User: What is the starting design, and how does it sit on its target?

Expert: The target is a winged helix-turn-helix transcriptional regulator from Alphaproteobacteria: MSDSPPPPDDLFSVLTEIGIIHQLSSTAFERVLPDDMRLSHFTLLHHLARLGGGWSPARLASALQVTKGAITNTVKRMEAKGYVCVEPAPDDGRSKQVSLTPAGLARRNEALMMAVPALAPIAENISADEAAAALPFLTKLRTVFDKARD

The starting design is a 91-residue minibinder: DKEKKEKRFLKLLDAAFKEMRPVNEDERKEFRIIRNIAKKFLKEVKSGNSEELMEKYAKEFKKEYGGEDENAKEAFKLLLAVLKSIISFLK

Here is the predicted structure of the unmutated complex.
């Protein structure tokens, strides 16, 4: 143990900054998303691309911190566009699983490319060293919050 | 200057490809082909020639990537997104 706990006001300030940055980045990203894509749509496709298929709507709602109604609507929209596939689970035909299609993967990759011009001016103001130093701390903070919610 | 802008875009493109987390050699080959085309397109594109140049490099991509299956169609869409991103970046 090498460090004492942070002062409470520093922790509150960090959380405040994270919330403000989330709002600012979400607004900027939604502005550059493809015409027919909302941030909630991208979030689902990105999750499936990163973690693979086989997710029930209930597990997706929990993982993405949204209501089951919200995730059900997003999945239905993405299925209608051909970006996800909803099938009975392999060993349990009563439950559903959601997976990404090749079209959905391509659409998620397209959305990431649409963000590139928006990121360029921000990248001019942040050094590589600053970004690399921040990542371990942010990852640790996320892990602590994940464990606390059980 | 123009060379600095081109290098900046290619670094951002490489970061975006890394975030896409390619899982197999076909995806890595796709990204290499697209990156090579992006580099050429960056050097050649001007305000008056972007549509003609996109057609030129669309044909080159189809020749180099091969195939006409669903994966090829989706790879082509990613190429187009990259070329459009270049045009937007240069504005």
């Amino acid at each position: 143990m090498s460090d004492s706990p942070p002062p409470p006001d520093d922790l509150f300030s960090v959380l405040t900054e994270i919330g403000i940055i989330h709002q600012l980045s979400s607004t900027a990203f939604e502005r550059v998303l493809p015409d027919d894509m909302r941030l909630s749509h991208f979030t689902l496709l990105h999750h499936l691309a990163r973690l693979g298929g086989g997710w029930s709507p209930a597990r997706l709602a929990s993982a993405l911190q949204v209501t089951k109604g919200a995730i059900t609507n997003t999945v239905k929209r993405m299925e209608a566009k051909g970006y996800v596939c909803v099938e009975p689970a392999p060993d349990d035909g009563r439950s559903k699983q959601v997976s990404l299609t090749p079209a959905g993967l391509a659409r998620r990759n397209e959305a990431l490319m649409m963000a590139v011009p928006a990121l360029a001016p921000i990248a001019e103001n942040i050094s590589a060293d600053e970004a690399a130093a921040a990542l371990p701390f942010l990852t640790k903070l996320r892990t602590v919050f994940d464990k606390a919610r059980d | 200057d123009k060379e600095k802008k081109e290098k900046r875009f290619l670094k951002l493109l490489d970061a975006a490809f890394k975030e896409m987390r390619p899982v197999n050699e076909d995806e890595r080959k796709e990204f290499r082909i697209i990156r090579n085309i992006a580099k050429k397109f960056l050097k050649e594109v001007k305000s008056g020639n972007s549509e003609e140049l996109m057609e030129k490099y669309a044909k080159e991509f189809k020749k180099e990537y091969g195939g006409e299956d669903e994966n090829a169609k989706e790879a082509f869409k990613l190429l187009l997104a990259v070329l459009k991103s270049i045009i937007s970046f240069l504005k």

All structures and outcomes here come from computation, not experiment. The binder lays helices 1 and 4 against a helical stretch of the target, from about Ala103 to Glu124. Binder Leu13, Met20 and Val82 gather around target Met113, while binder Glu19 reaches target His46. This design is our first baseline.

User: Does E27D hurt or help binding?

Expert: Neither, by the prediction. Binder Glu27, in helix 2, only grazes target Leu105, and the shorter Asp has no lasting contact, so there seems little to lose. The baseline stands.

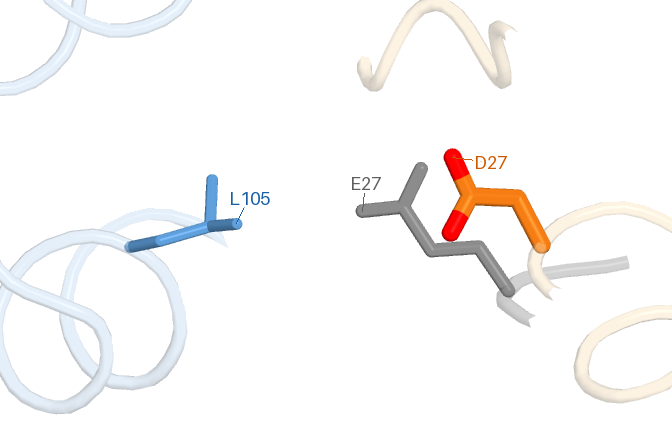
E27D beside target Leu105, with the old side chain gray, the new one orange and target residues blue. Dashes in these pictures mark polar contacts in a single prediction; the discussion ignores those that don't recur across predictions.

User: Give me a call on F9S/S88F: keep, cut or indifferent?

Expert: Cut; predicted binding worsens. In helix 1, Ser9 gives up the contact Phe9 makes with target Val116. In helix 4, Phe88 rests on target Pro117, as Ser88 does. Losing the ring's hydrophobic cover is a plausible cause, but neither substitution is tested alone.

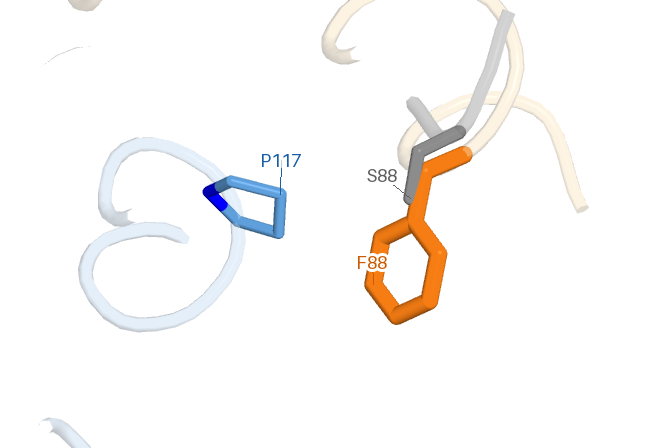
S88F with target Pro117.

User: Would F9Y/E74W outcompete the baseline?

Expert: Yes, the prediction suggests it would, and it becomes the baseline. Tyr9 still meets target Val116, and Trp74, in helix 4, takes over from Glu against target Ala103 and Ala106. A ring probably suits those small nonpolar residues better than a carboxylate, though the credit belongs to the pair. Binder Ser85 loses its hydrogen bond to the target's Met113 backbone.

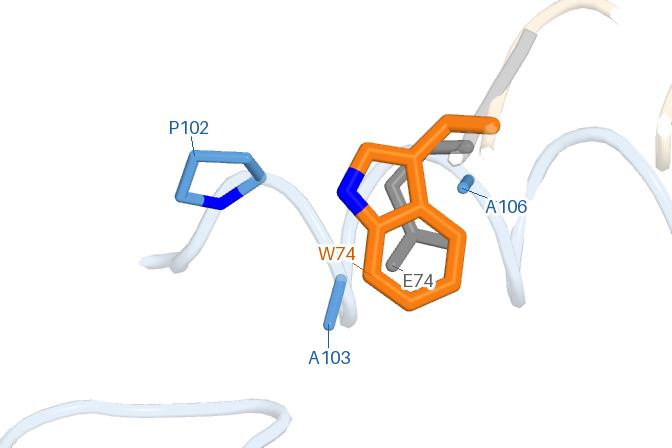
E74W with target Pro102, Ala103 and Ala106.

User: Would you expect L12A to destabilise the complex?

Expert: No, modelled stability stays about the same. Binder Leu12 touches target Val116 and Ala120; Ala12 touches Leu119 and Ala120. Binder Met20 loses contacts, but Lys11 gains a hydrogen bond to the target's Ala123 backbone, so the changes may offset each other. Leu12 stays.

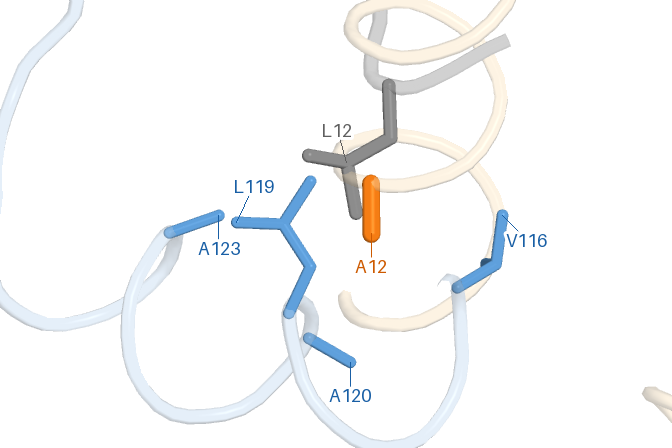
L12A with target Val116, Leu119, Ala120 and Ala123.

User: Does E19N/E27T help or hurt?

Expert: It is predicted to hurt, so the baseline holds. Binder Glu19, in helix 1, hydrogen-bonds to target His46 and lies against Leu112. Asn19 retains only the backbone hydrogen bond to target Arg108, and the binder shifts. Thr27 makes no lasting contact. Position 19 is the likelier cause, since position 27 does so little.

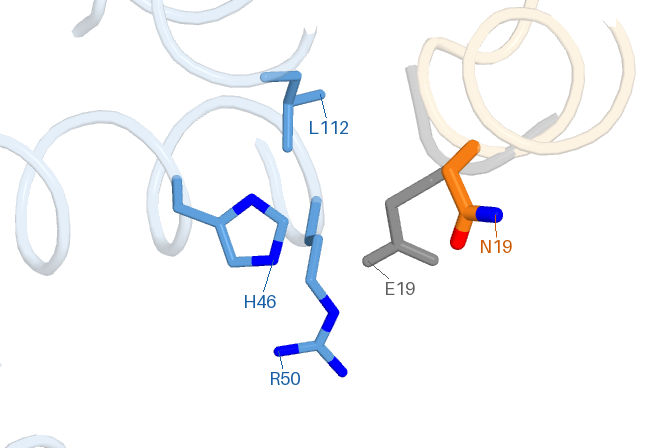
E19N with target His46, Arg50 and Leu112.

User: Keep or cut L78Y?

Expert: Cut; computed binding is far worse. Binder Leu78, in helix 4, sits against target Asn109. Tyr78 instead meets target Met113 and Met114, hydrogen-bonding to the Met113 backbone. The binder moves, and its Leu13 and Ala81 lose Met113. The ring apparently doesn't fit where leucine does.

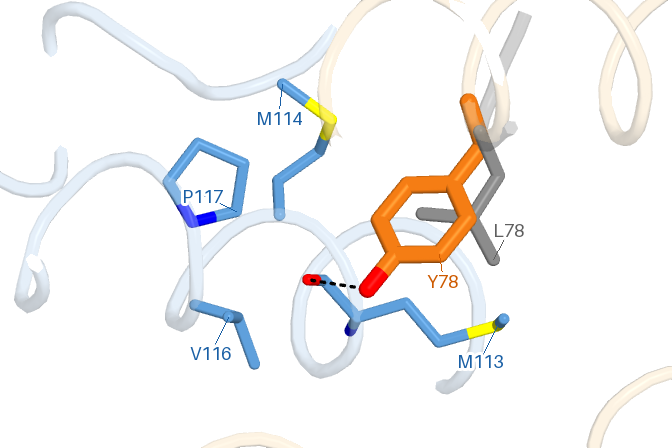
L78Y with target Met113, Met114, Val116 and Pro117, the old binder laid onto the new pose.

User: Would E19M beat the baseline for the target?

Expert: No, it is expected to lose. Binder Met19 keeps target Leu112 and the backbone hydrogen bond to Arg108, but lets go of His46. Binder Met20 also loses its bond to Arg108. Both Asn and Met forfeit His46, suggesting that this position needs glutamate's combination of reach and hydrogen bonding.

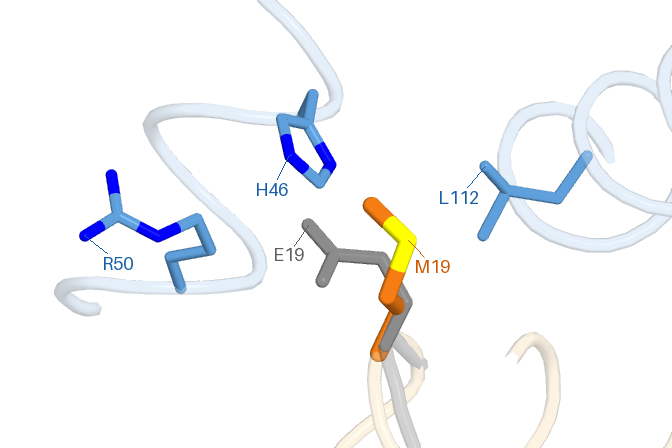
E19M with target His46, Arg50 and Leu112.

User: Is M20W/E27M likely to destabilise the complex?

Expert: Yes, severely in the prediction, so it is dropped. Binder Met20 nestles among target Asn109, Leu112 and Met113, with a backbone hydrogen bond to Arg108. This candidate cannot be placed reliably, so its contacts are unknown. Rigid Trp may fit that hollow poorly, though Met27 could contribute.

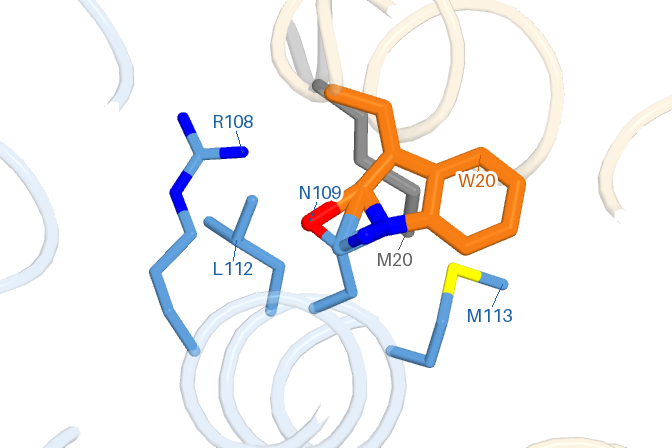
M20W with target Arg108, Asn109, Leu112 and Met113.

User: Say whether A16E/M20G hurts or helps.

Expert: It hurts predicted binding badly, and no dependable arrangement emerges. Binder Ala16 lightly brushes target Leu112, Met113 and Val116, so Glu would bring a charge to a hydrophobic patch. Gly20 removes the methionine side chain and may loosen helix 1. Either could be responsible, and neither is kept.

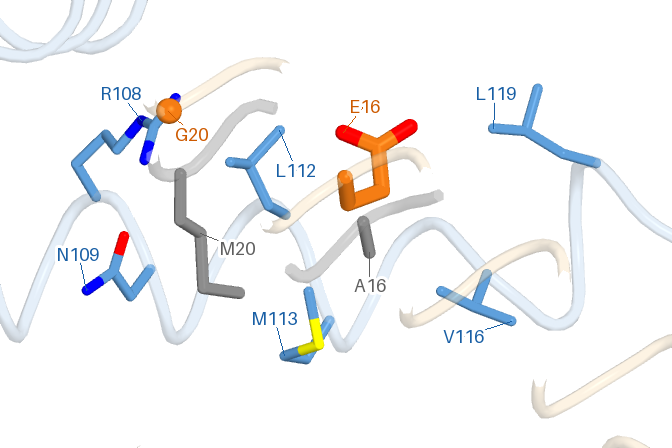
A16E/M20G with target Arg108, Asn109, Leu112, Met113, Val116 and Leu119.

User: What is your call on L12H/L78I?

Expert: Cut; modelled binding falls sharply. Binder His12 keeps target Ala120 but loses Val116, while Ile78 leaves target Asn109 for Glu110 and Met113. Binder Tyr9 also loses Val116, and Glu19 loses His46. Both replacements for Leu78 abandon Asn109, hinting that leucine's shape matters, but His12 may share the blame here.

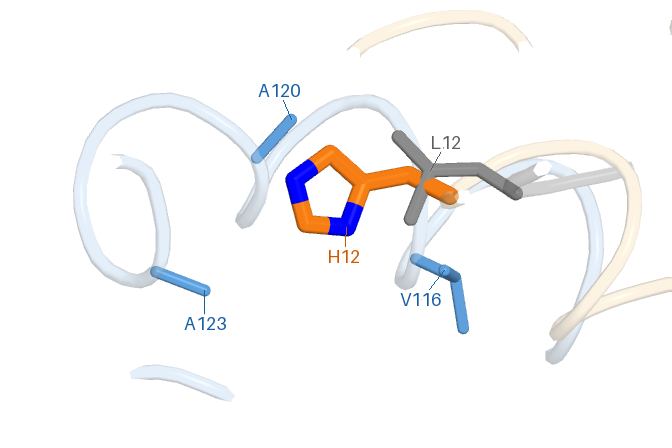
L12H with target Val116, Ala120 and Ala123.

User: Would M20S/S85I outcompete the baseline?

Expert: No, it is predicted to lose by a wide margin, and its position on the target is uncertain. Ser20 is probably too small and polar to fill the methionine's place. Ile85 adds bulk in helix 4 where Ser85 touches target Pro117, and the two effects cannot be separated.

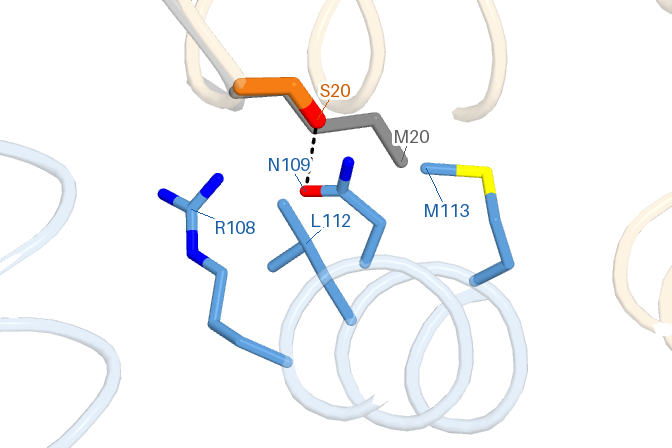
M20S with target Arg108, Asn109, Leu112 and Met113.

User: Should D1S destabilise the complex?

Expert: No, computed stability is about level. Neither Asp nor Ser at the binder's N-terminus makes steady contact with the target, which presumably explains it. Asp1 stays.

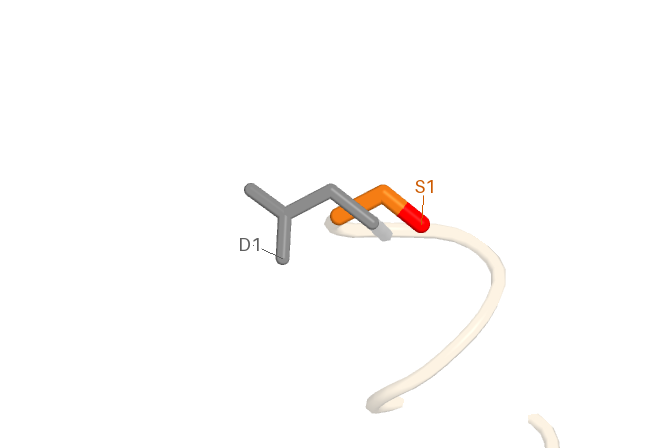
D1S, with no target residue close enough to draw.

User: Does A81E help or hurt binding?

Expert: It hurts, according to the model, and is left out. Binder Ala81, in helix 4, fits against target Glu110 and Met113. Glu81 trades Met113 for Met114 and stays beside Glu110, where the two negative charges may repel.

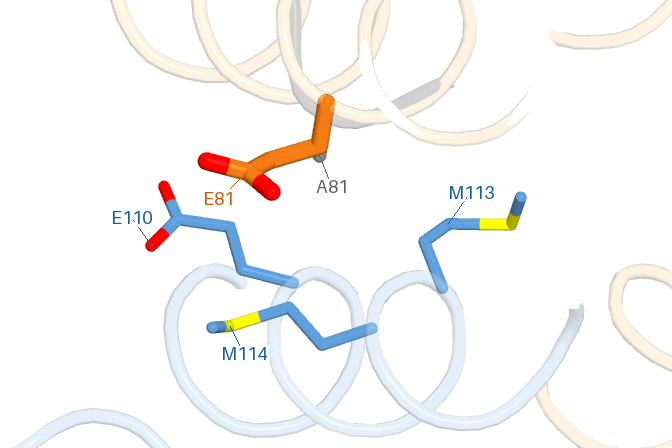
A81E with target Glu110, Met113 and Met114.

User: Keep, cut or indifferent on R8K?

Expert: Indifferent; predicted binding is flat. Binder Arg8, in helix 1, forms a salt bridge with target Glu124, and Lys8 does the same. Either long, positive side chain seems to serve, and Arg8 remains.

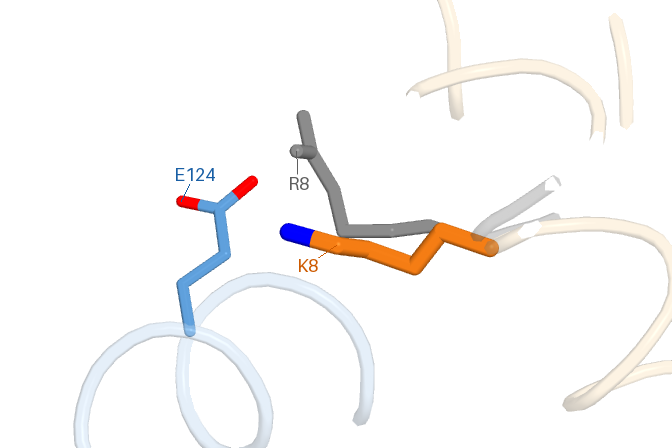
R8K with target Glu124.

User: Would W74Y win out over the baseline?

Expert: Yes, it is expected to, and it becomes the baseline. Binder Tyr74 keeps tryptophan's contacts with target Ala103 and Ala106 and adds Pro102. Aromatic rings often lie well against proline, and the smaller ring may settle onto this patch more closely.

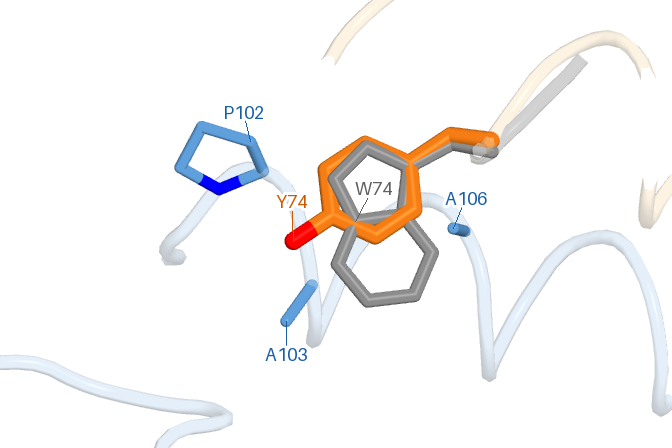
W74Y with target Pro102, Ala103 and Ala106.

User: Which design is best overall?

Expert: The one carrying F9Y/E74Y relative to the start: DKEKKEKRYLKLLDAAFKEMRPVNEDERKEFRIIRNIAKKFLKEVKSGNSEELMEKYAKEFKKEYGGEDENAKYAFKLLLAVLKSIISFLK

Its predicted binding is far better than the starting design's, and its interface is modelled with confidence. In this model, binder Glu19 also forms a salt bridge with target Arg50.

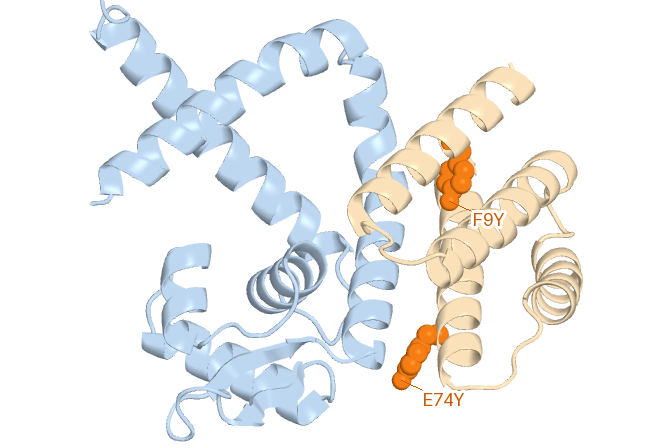
The whole final complex, with the target pale blue, the binder pale orange and the side chains that differ from the start as orange spheres.

User: What does this target want from a binder?

Expert: The predictions favor close, largely hydrophobic packing by helices 1 and 4. At the centre, they favor Met20 against target Asn109, Leu112 and Met113, Leu78 against Asn109, and a small residue such as Ala81 beside Glu110. Every candidate replacing Met20 fares far worse, though each carries a second substitution.

Toward the ends, they favor an aromatic at binder position 74, Tyr over Trp, covering target Pro102, Ala103 and Ala106, and probably another at position 9 against Val116. The polar contacts to preserve are binder Glu19 with target His46 and Arg50, and Arg or Lys at binder position 8 with target Glu124.

Binder positions 1 and 27 tolerate the small changes tested alone, and position 12 accepts Ala. The predictions argue against a bulky ring at 78, an acid at 81, and anything at 19 that gives up the hydrogen bond to target His46.